# A minibinder for a single-stranded DNA-binding protein

The target is single-stranded DNA-binding protein from Streptomycetaceae.

Target sequence: MNETLVTVVGNVATRPEFRKTPTGVPVARFRLATTARRWDRERGGWSDGHTSFYTVWAWRQLGENVVASVGVGEPLLVQGRLRVREEERDGQRWISADVDAIACGHDLTRGTSAFRRLSAARPELMVPNSAAGAGESPVGDPLAALSG

Starting binder sequence: GGIKYYEYNFENEYFIYAKLEPFGIFAVLDIPVDGNELFVYFAIFDADAGEYLADDEEIIVVGENIEKVVDKLFEDFKKIVEKVYKILEERRR

The predicted pose of the binder on its target:
Amino acid sequence: MNETLVTVVGNVATRPEFRKTPTGVPVARFRLATTARRWDRERGGWSDGHTSFYTVWAWRQLGENVVASVGVGEPLLVQGRLRVREEERDGQRWISADVDAIACGHDLTRGTSAFRRLSAARPELMVPNSAAGAGESPVGDPLAALSG
Amino acid sequence: GGIKYYEYNFENEYFIYAKLEPFGIFAVLDIPVDGNELFVYFAIFDADAGEYLADDEEIIVVGENIEKVVDKLFEDFKKIVEKVYKILEERRR
């Protein structure tokens, strides 16, 4: 196999967007902006070089977790399979790199993160209708139950 | 220093991104297209802090050439970015 495995580090540049493929497979898509560090001889230190953009595709459960966890501007590490393509529109040409994500997480060198285990109990079944959460799940909205 | 723009074009999406050097501030205008509807998303964020400074979203129904509408949105985006850049420059001094 000629797959290219990469780890890319950067900031979320667009809001993760939930989609379905023609065959109904769920996926979240977002762009990641990465800035190369360059040694600056005059200052004797590292400085920012060029910024590159990757389109990240997070499939199935990873996609749901990304949509629930990740917002614009947040620092992220993504490990996945790289695909490179070129696009052209109206004489303008650019290179697009797509990453099919295997895993991603917040870059903890840049901040903190709160972890929540996916297998938590279903909260709406644990909240009595008469006590505190009386409107949320049982507002007669089957769509709310499906989106929970 | 200065503002660097990055424009990308996909089959059903228009995208422009600005880097405001040396501040670590970025701005994005992302416009997915579905039929005659534009799903416009705008944000400014601080890449070093990993937080939003501003965001907004809007759905526009287009009865004319989509590219004309997108060109106008891109021009307005650049004007906003230039205003933000001036503020950042003034605060640095």

Every structure and binding effect here is computed rather than measured, so any of them could be mistaken.

Round 1. We alter the binder by Tyr14 to Val, Tyr17 to Phe, Val28 to Leu and Ala47 to Met. Its predicted grip is looser than that of the starting design, our reference. In that design, Tyr14 rests against target Arg89 and Tyr17 covers target Ala13, Ala33 and Phe53, while Val28 and Ala47 only graze the surface. The variant cannot be placed reliably, so we have no new contacts to explain the loss.

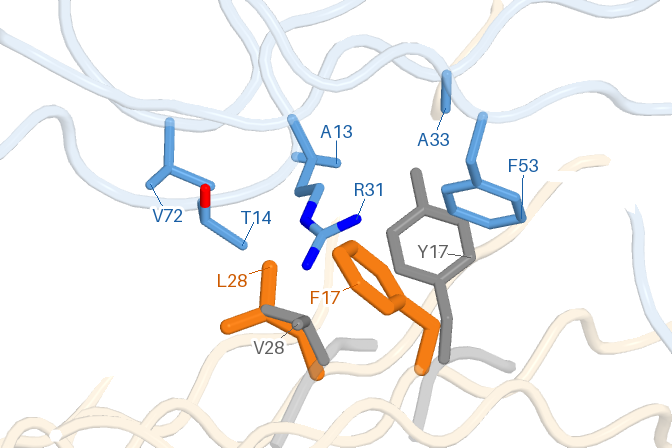
Tyr17 to Phe and Val28 to Leu near target Ala13, Ala33 and Phe53, with old side chains gray, new ones orange and target residues blue. These views use one predicted model apiece and draw its polar contacts as dashes; some don't hold up in repeat predictions, and the text doesn't count them.

Round 2. Glu57 to Asp yields a binder predicted to be about equivalent to the reference. The shorter acid keeps the salt bridge to target Arg15, while the binder shifts and its Lys19 gains a hydrogen bond to target Thr35. Either length apparently serves, and we stay with Glu57.

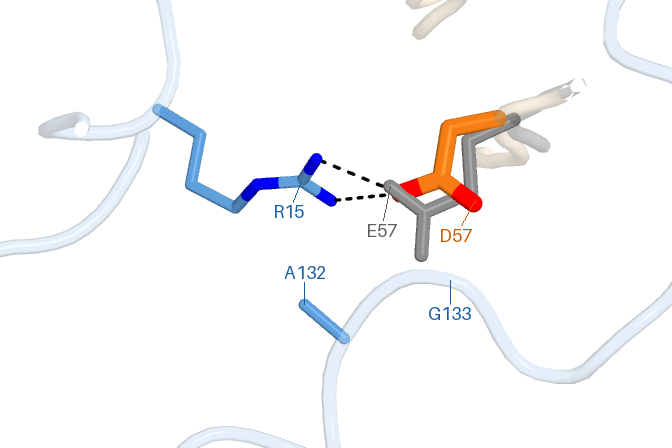
Glu57 to Asp beside target Arg15, with the old binder laid onto the new pose.

Round 3. With Phe10 to Asp and Val28 to Leu in place, the binder is expected to underperform the reference. Its Phe10 originally lies against target Arg31, Glu87 and Trp94, and the variant has no dependable pose. Trading a ring for a small acid beside Glu87 could be costly, but Leu28, also present in round 1, may share the blame.

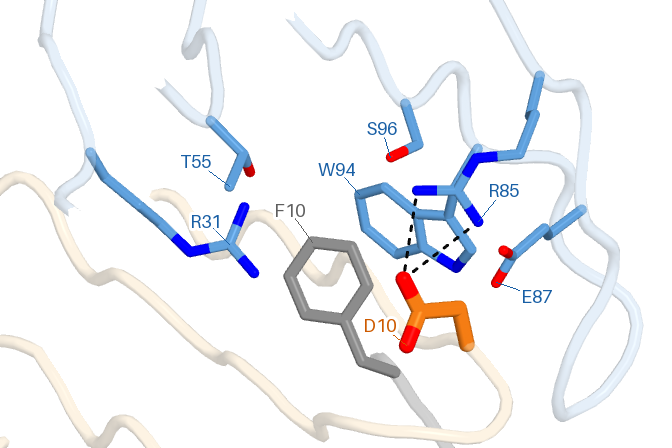
Phe10 to Asp among target Arg31, Glu87 and Trp94.

Round 4. The variant with Tyr14 to Phe, Tyr17 to Arg, Asp30 to Lys and Tyr41 to Thr shows greatly reduced predicted binding. In the reference, Tyr17 meets target Phe53, Asp30 meets target Thr14, and Tyr41 meets target Arg15 and Val72. New positive charges near target Arg29 and Arg31 may be repelled, although the variant's position is too uncertain to confirm this.

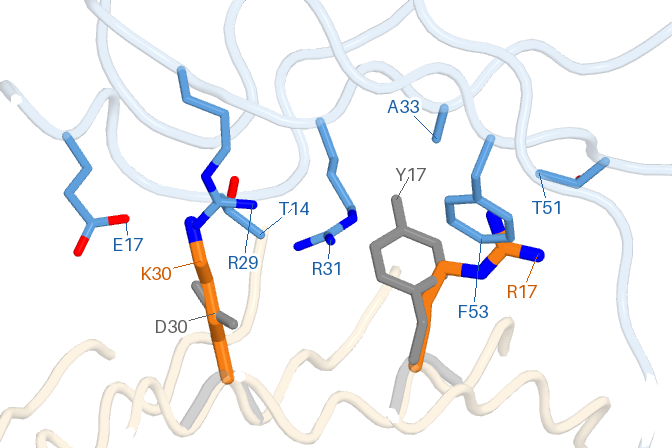
Tyr17 to Arg and Asp30 to Lys near target Arg29, Arg31 and Phe53, with the variant laid onto the earlier design's pose.

Round 5. With Asn9 to Glu and Tyr17 to Glu, predicted affinity sinks far below the reference. Binder Asn9 starts out against target Arg89, and Tyr17 on the nonpolar patch around target Phe53. No trustworthy complex emerges. Burying an acid on that patch is a plausible cost, but this pair cannot isolate it.

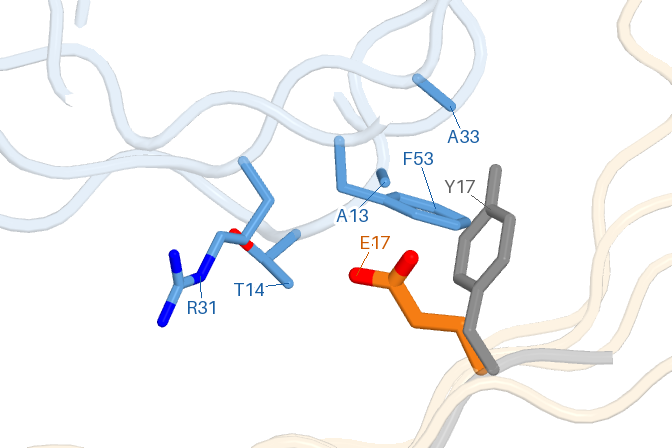
Tyr17 to Glu near target Ala13, Ala33 and Phe53.

Round 6. We alter the binder by Asn9 to Ser, and its modelled grip stays much as it was. Asparagine leans on target Arg89, whereas serine, in a shifted pose, just brushes target Arg89 and Trp94. This side chain seems to contribute little, and the reference stands.

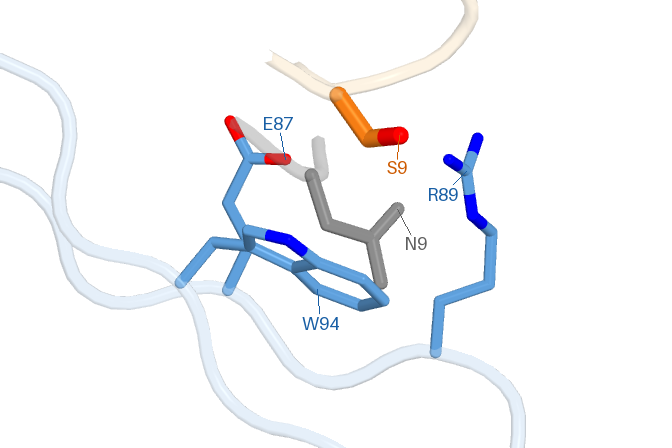
Asn9 to Ser beside target Arg89 and Trp94.

Round 7. Ala43 to Tyr yields a binder computed to be roughly equal to the reference. Alanine hardly reaches target Val72, while tyrosine lies against target Arg15. The binder moves, gaining contact with target Pro138, Pro142 and Leu146, but its Tyr41 leaves Val72. These changes may offset one another, and we keep Ala43.

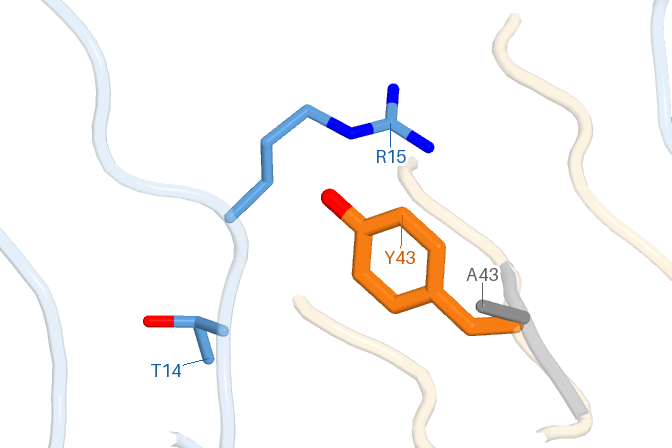
Ala43 to Tyr near target Thr14 and Arg15, with the old binder laid onto the new pose.

Round 8. With Tyr14 to Gln, Tyr17 to Trp, Phe45 to His and Asp46 to Asn in place, the binder is predicted to roughly match the reference. Gln14 retains little of the contact with target Arg89. Trp17 still covers target Ala33 and Phe53, exchanging Ala13 for Thr51. His45 stays against target Gly73 and adds a hydrogen bond to its backbone, while position 46 remains disengaged. Other rings seem tolerated at 17 and 45, but nothing is carried forward.

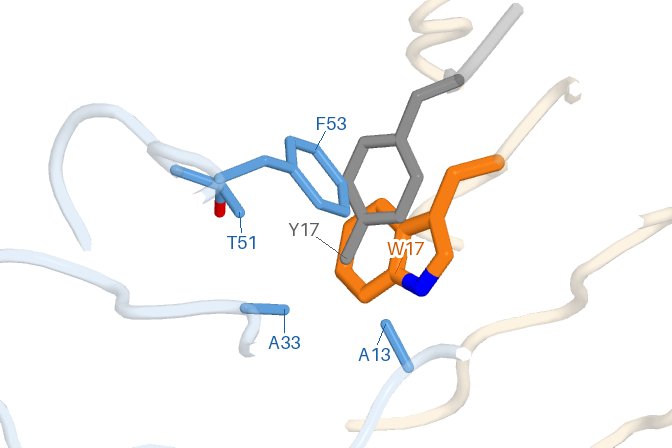
Tyr17 to Trp near target Ala33, Thr51 and Phe53.

Round 9. The variant with Phe10 to Asn, Glu13 to Arg, Lys19 to Ala and Asp48 to Pro shows reduced computed binding. In the reference, Glu13 pairs with target Arg29 and Arg31, and Lys19 with target Asp48; the binder's own Asp48 has no lasting partner. Removing those salt bridges along with the Phe10 ring could explain the loss, though the new arrangement is unresolved.

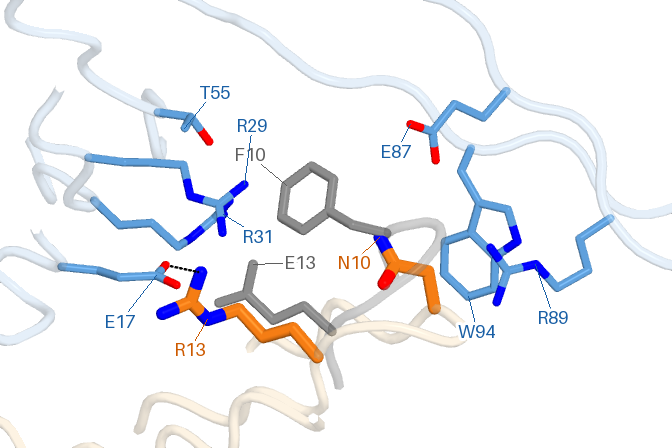
Glu13 to Arg and Phe10 to Asn near target Arg29, Arg31 and Trp94.

Round 10. The Tyr52 to Ala variant's predicted affinity rises far above the reference. Tyrosine hydrogen-bonds to the backbone of target Val72. Alanine still touches Val72, but now the bond runs backbone to backbone, suggesting that the smaller residue lets the binder's fifth strand settle closer. As the pose shifts, binder Asn9 gains a backbone hydrogen bond to target Trp94, and Phe10 trades target Arg31 for Glu86 and Ser96. Binder Tyr6 and Tyr8 leave target Phe53. This becomes our reference.

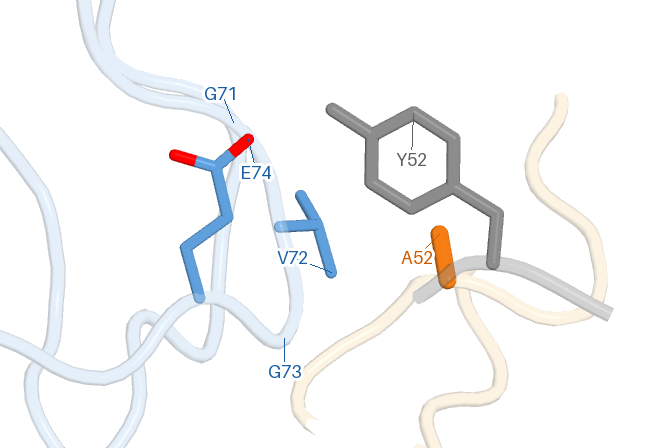
Tyr52 to Ala beside target Val72 and Gly73.

Round 11. We alter the binder by Tyr17 to Glu alone, and its predicted grip loosens. Glutamate keeps contact with target Phe53 and forms a salt bridge with target Arg31. However, the pose shifts, binder Glu13 loses its own bridge to Arg31, and binder Phe15 leaves Phe53. The new bridge seems merely to replace an old one, at the price of a charge beside a nonpolar ring.

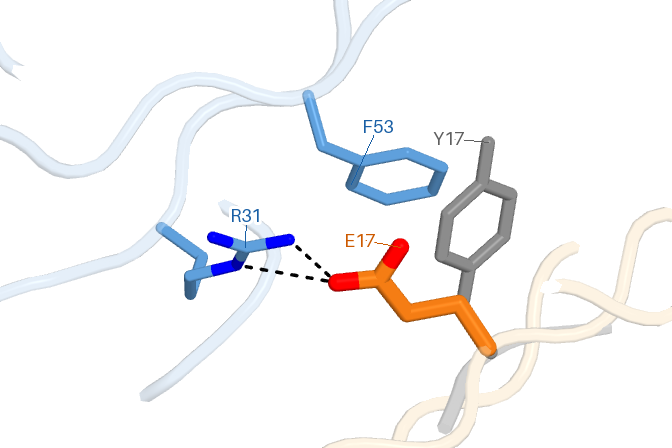
Tyr17 to Glu near target Arg31 and Phe53, with the old binder laid onto the new pose.

Round 12. Tyr8 to Gln with Glu51 to Lys yields a binder predicted to hold more tightly. Tyr8 only skims target Trp94 and Ile95, whereas Gln8 hydrogen-bonds to target Arg31 and the Ile95 backbone, and rests on target Ser96. Position 51 grazes target Val72 and Gly73 either way. The contacts point toward the glutamine amide, which can both donate and accept hydrogen bonds, but neither substitution is tested alone. Both enter the reference.

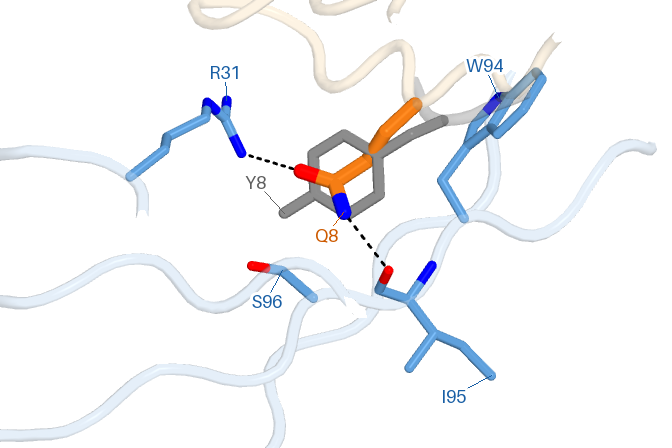
Tyr8 to Gln among target Arg31, Ile95 and Ser96.

Round 13. With Val28 to Met in place, the binder is expected to underperform the reference. Both side chains touch target Ala13 and Phe53, but the neighbors rearrange. Binder Phe26 loses Phe53, and Tyr41 exchanges packing on target Thr14 and Arg15 for Glu17. The longer chain may crowd a space that valine already fills.

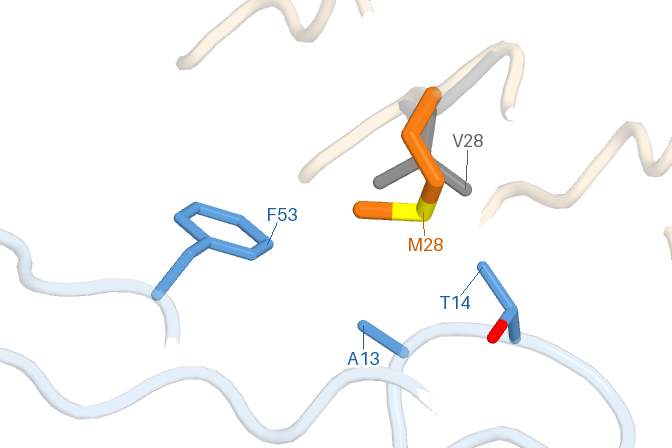
Val28 to Met near target Ala13, Thr14 and Phe53.

Round 14. The variant with Phe42 to Met and Arg91 to Trp shows weaker modelled binding. Phe42 lies against target Pro142, and Arg91 hydrogen-bonds to the backbone of target Leu146. Neither replacement holds a steady contact. Releasing this end of the target may matter, as may the lost backbone bond between binder Asn9 and target Arg89.

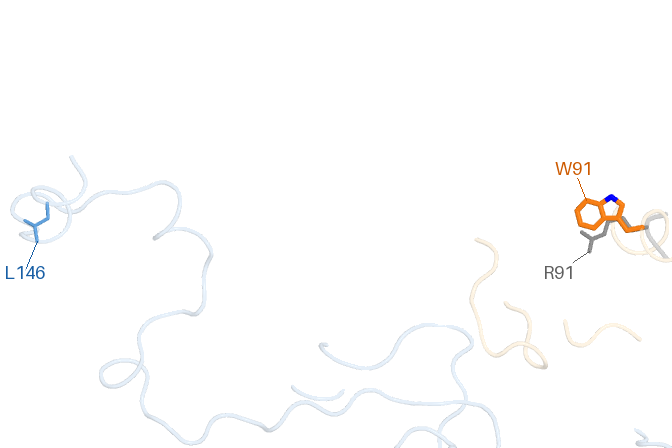
Arg91 to Trp beside target Leu146.

Round 15. With Tyr17 to Ala, Tyr41 to Gln, Asp55 to Glu and Glu57 to Lys, predicted affinity rises above the reference. Ala17 still touches target Phe53, and binder Tyr6 returns to target Thr51 and Phe53. Gln41 gives up tyrosine's packing but keeps the hydrogen bond to the backbone of target Arg15. Previously, binder Asp55 and Glu57 both pair with Arg15. Now Glu55 holds that bridge and reaches target Val72, while Lys57 pairs with target Glu17. Giving each charge its own partner may help, though the credit belongs to the whole set, which we carry forward.

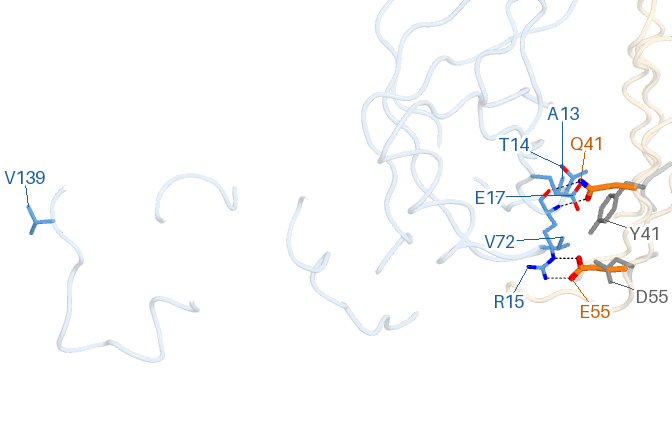
Tyr41 to Gln and Asp55 to Glu near target Arg15, Glu17 and Val72.

Round 16. We alter the binder by Asp30 to Ile and Pro32 to Ala, and its computed grip is about unchanged. Ile30 stays on target Thr14 but forfeits the salt bridges to target Arg29 and Arg31. Ala32 loses proline's contact with target Arg19 and Arg29. Other changes may compensate, as binder Glu11 pairs with target Arg85, and binder Glu13 switches from Arg85 to Arg31. Neither substitution is kept.

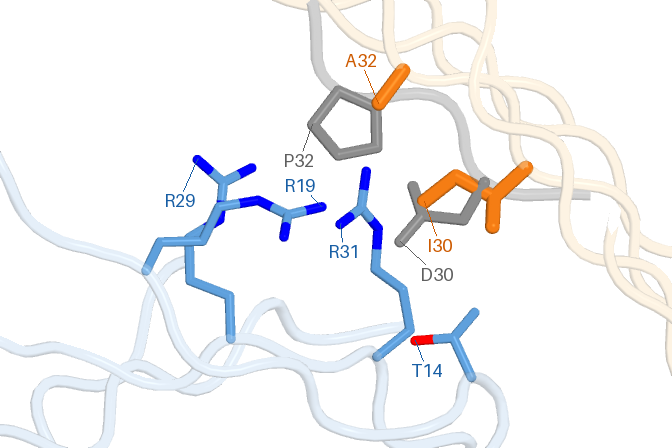
Asp30 to Ile and Pro32 to Ala near target Thr14, Arg19, Arg29 and Arg31.

The best design overall comes from round 15 and is predicted to bind far better than the start. It carries Tyr8 to Gln, Tyr17 to Ala, Tyr41 to Gln, Glu51 to Lys, Tyr52 to Ala, Asp55 to Glu and Glu57 to Lys.

Final binder sequence: GGIKYYEQNFENEYFIAAKLEPFGIFAVLDIPVDGNELFVQFAIFDADAGKALAEDKEIIVVGENIEKVVDKLFEDFKKIVEKVYKILEERRR

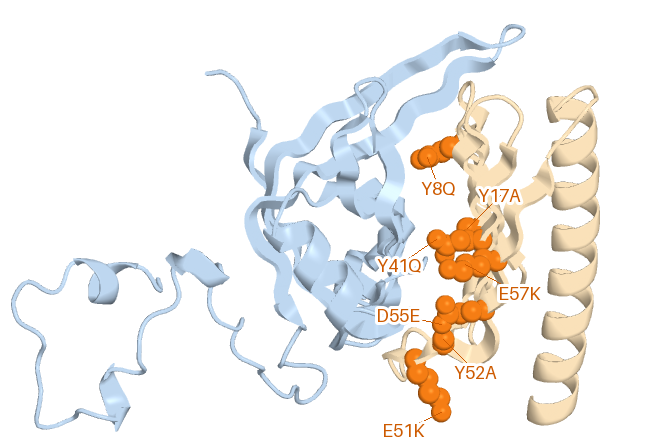
The whole final complex, with the target pale blue, the binder pale orange and the side chains that differ from the start as orange spheres.

So what does this target want? The predictions most clearly favor a small residue at binder position 52, with its backbone bonded to target Val72 and binder Phe45 packed alongside. On the binder's first strand, they favor designs with a hydrogen-bonding glutamine at 8, backbone bonds from 9 to target Arg89 and Trp94, and an aromatic ring at 10 against Trp94. Around target Phe53, they favor uncharged packing from binder Tyr6, Phe15 and Phe26, while position 17 can be as small as alanine.

The favored charges complement their neighbors: acids at binder 13 and 55 for target Arg29 and Arg15, and lysines at 19 and 57 for target Asp48 and Glu17. The acid at binder 30 appears replaceable. The predictions argue against tyrosine at 52, glutamate at 17 and methionine at 28. Less firmly, because those substitutions come in groups, they also discourage arginine at 17, small polar residues at 10, and replacing binder Phe42 and Arg91 together.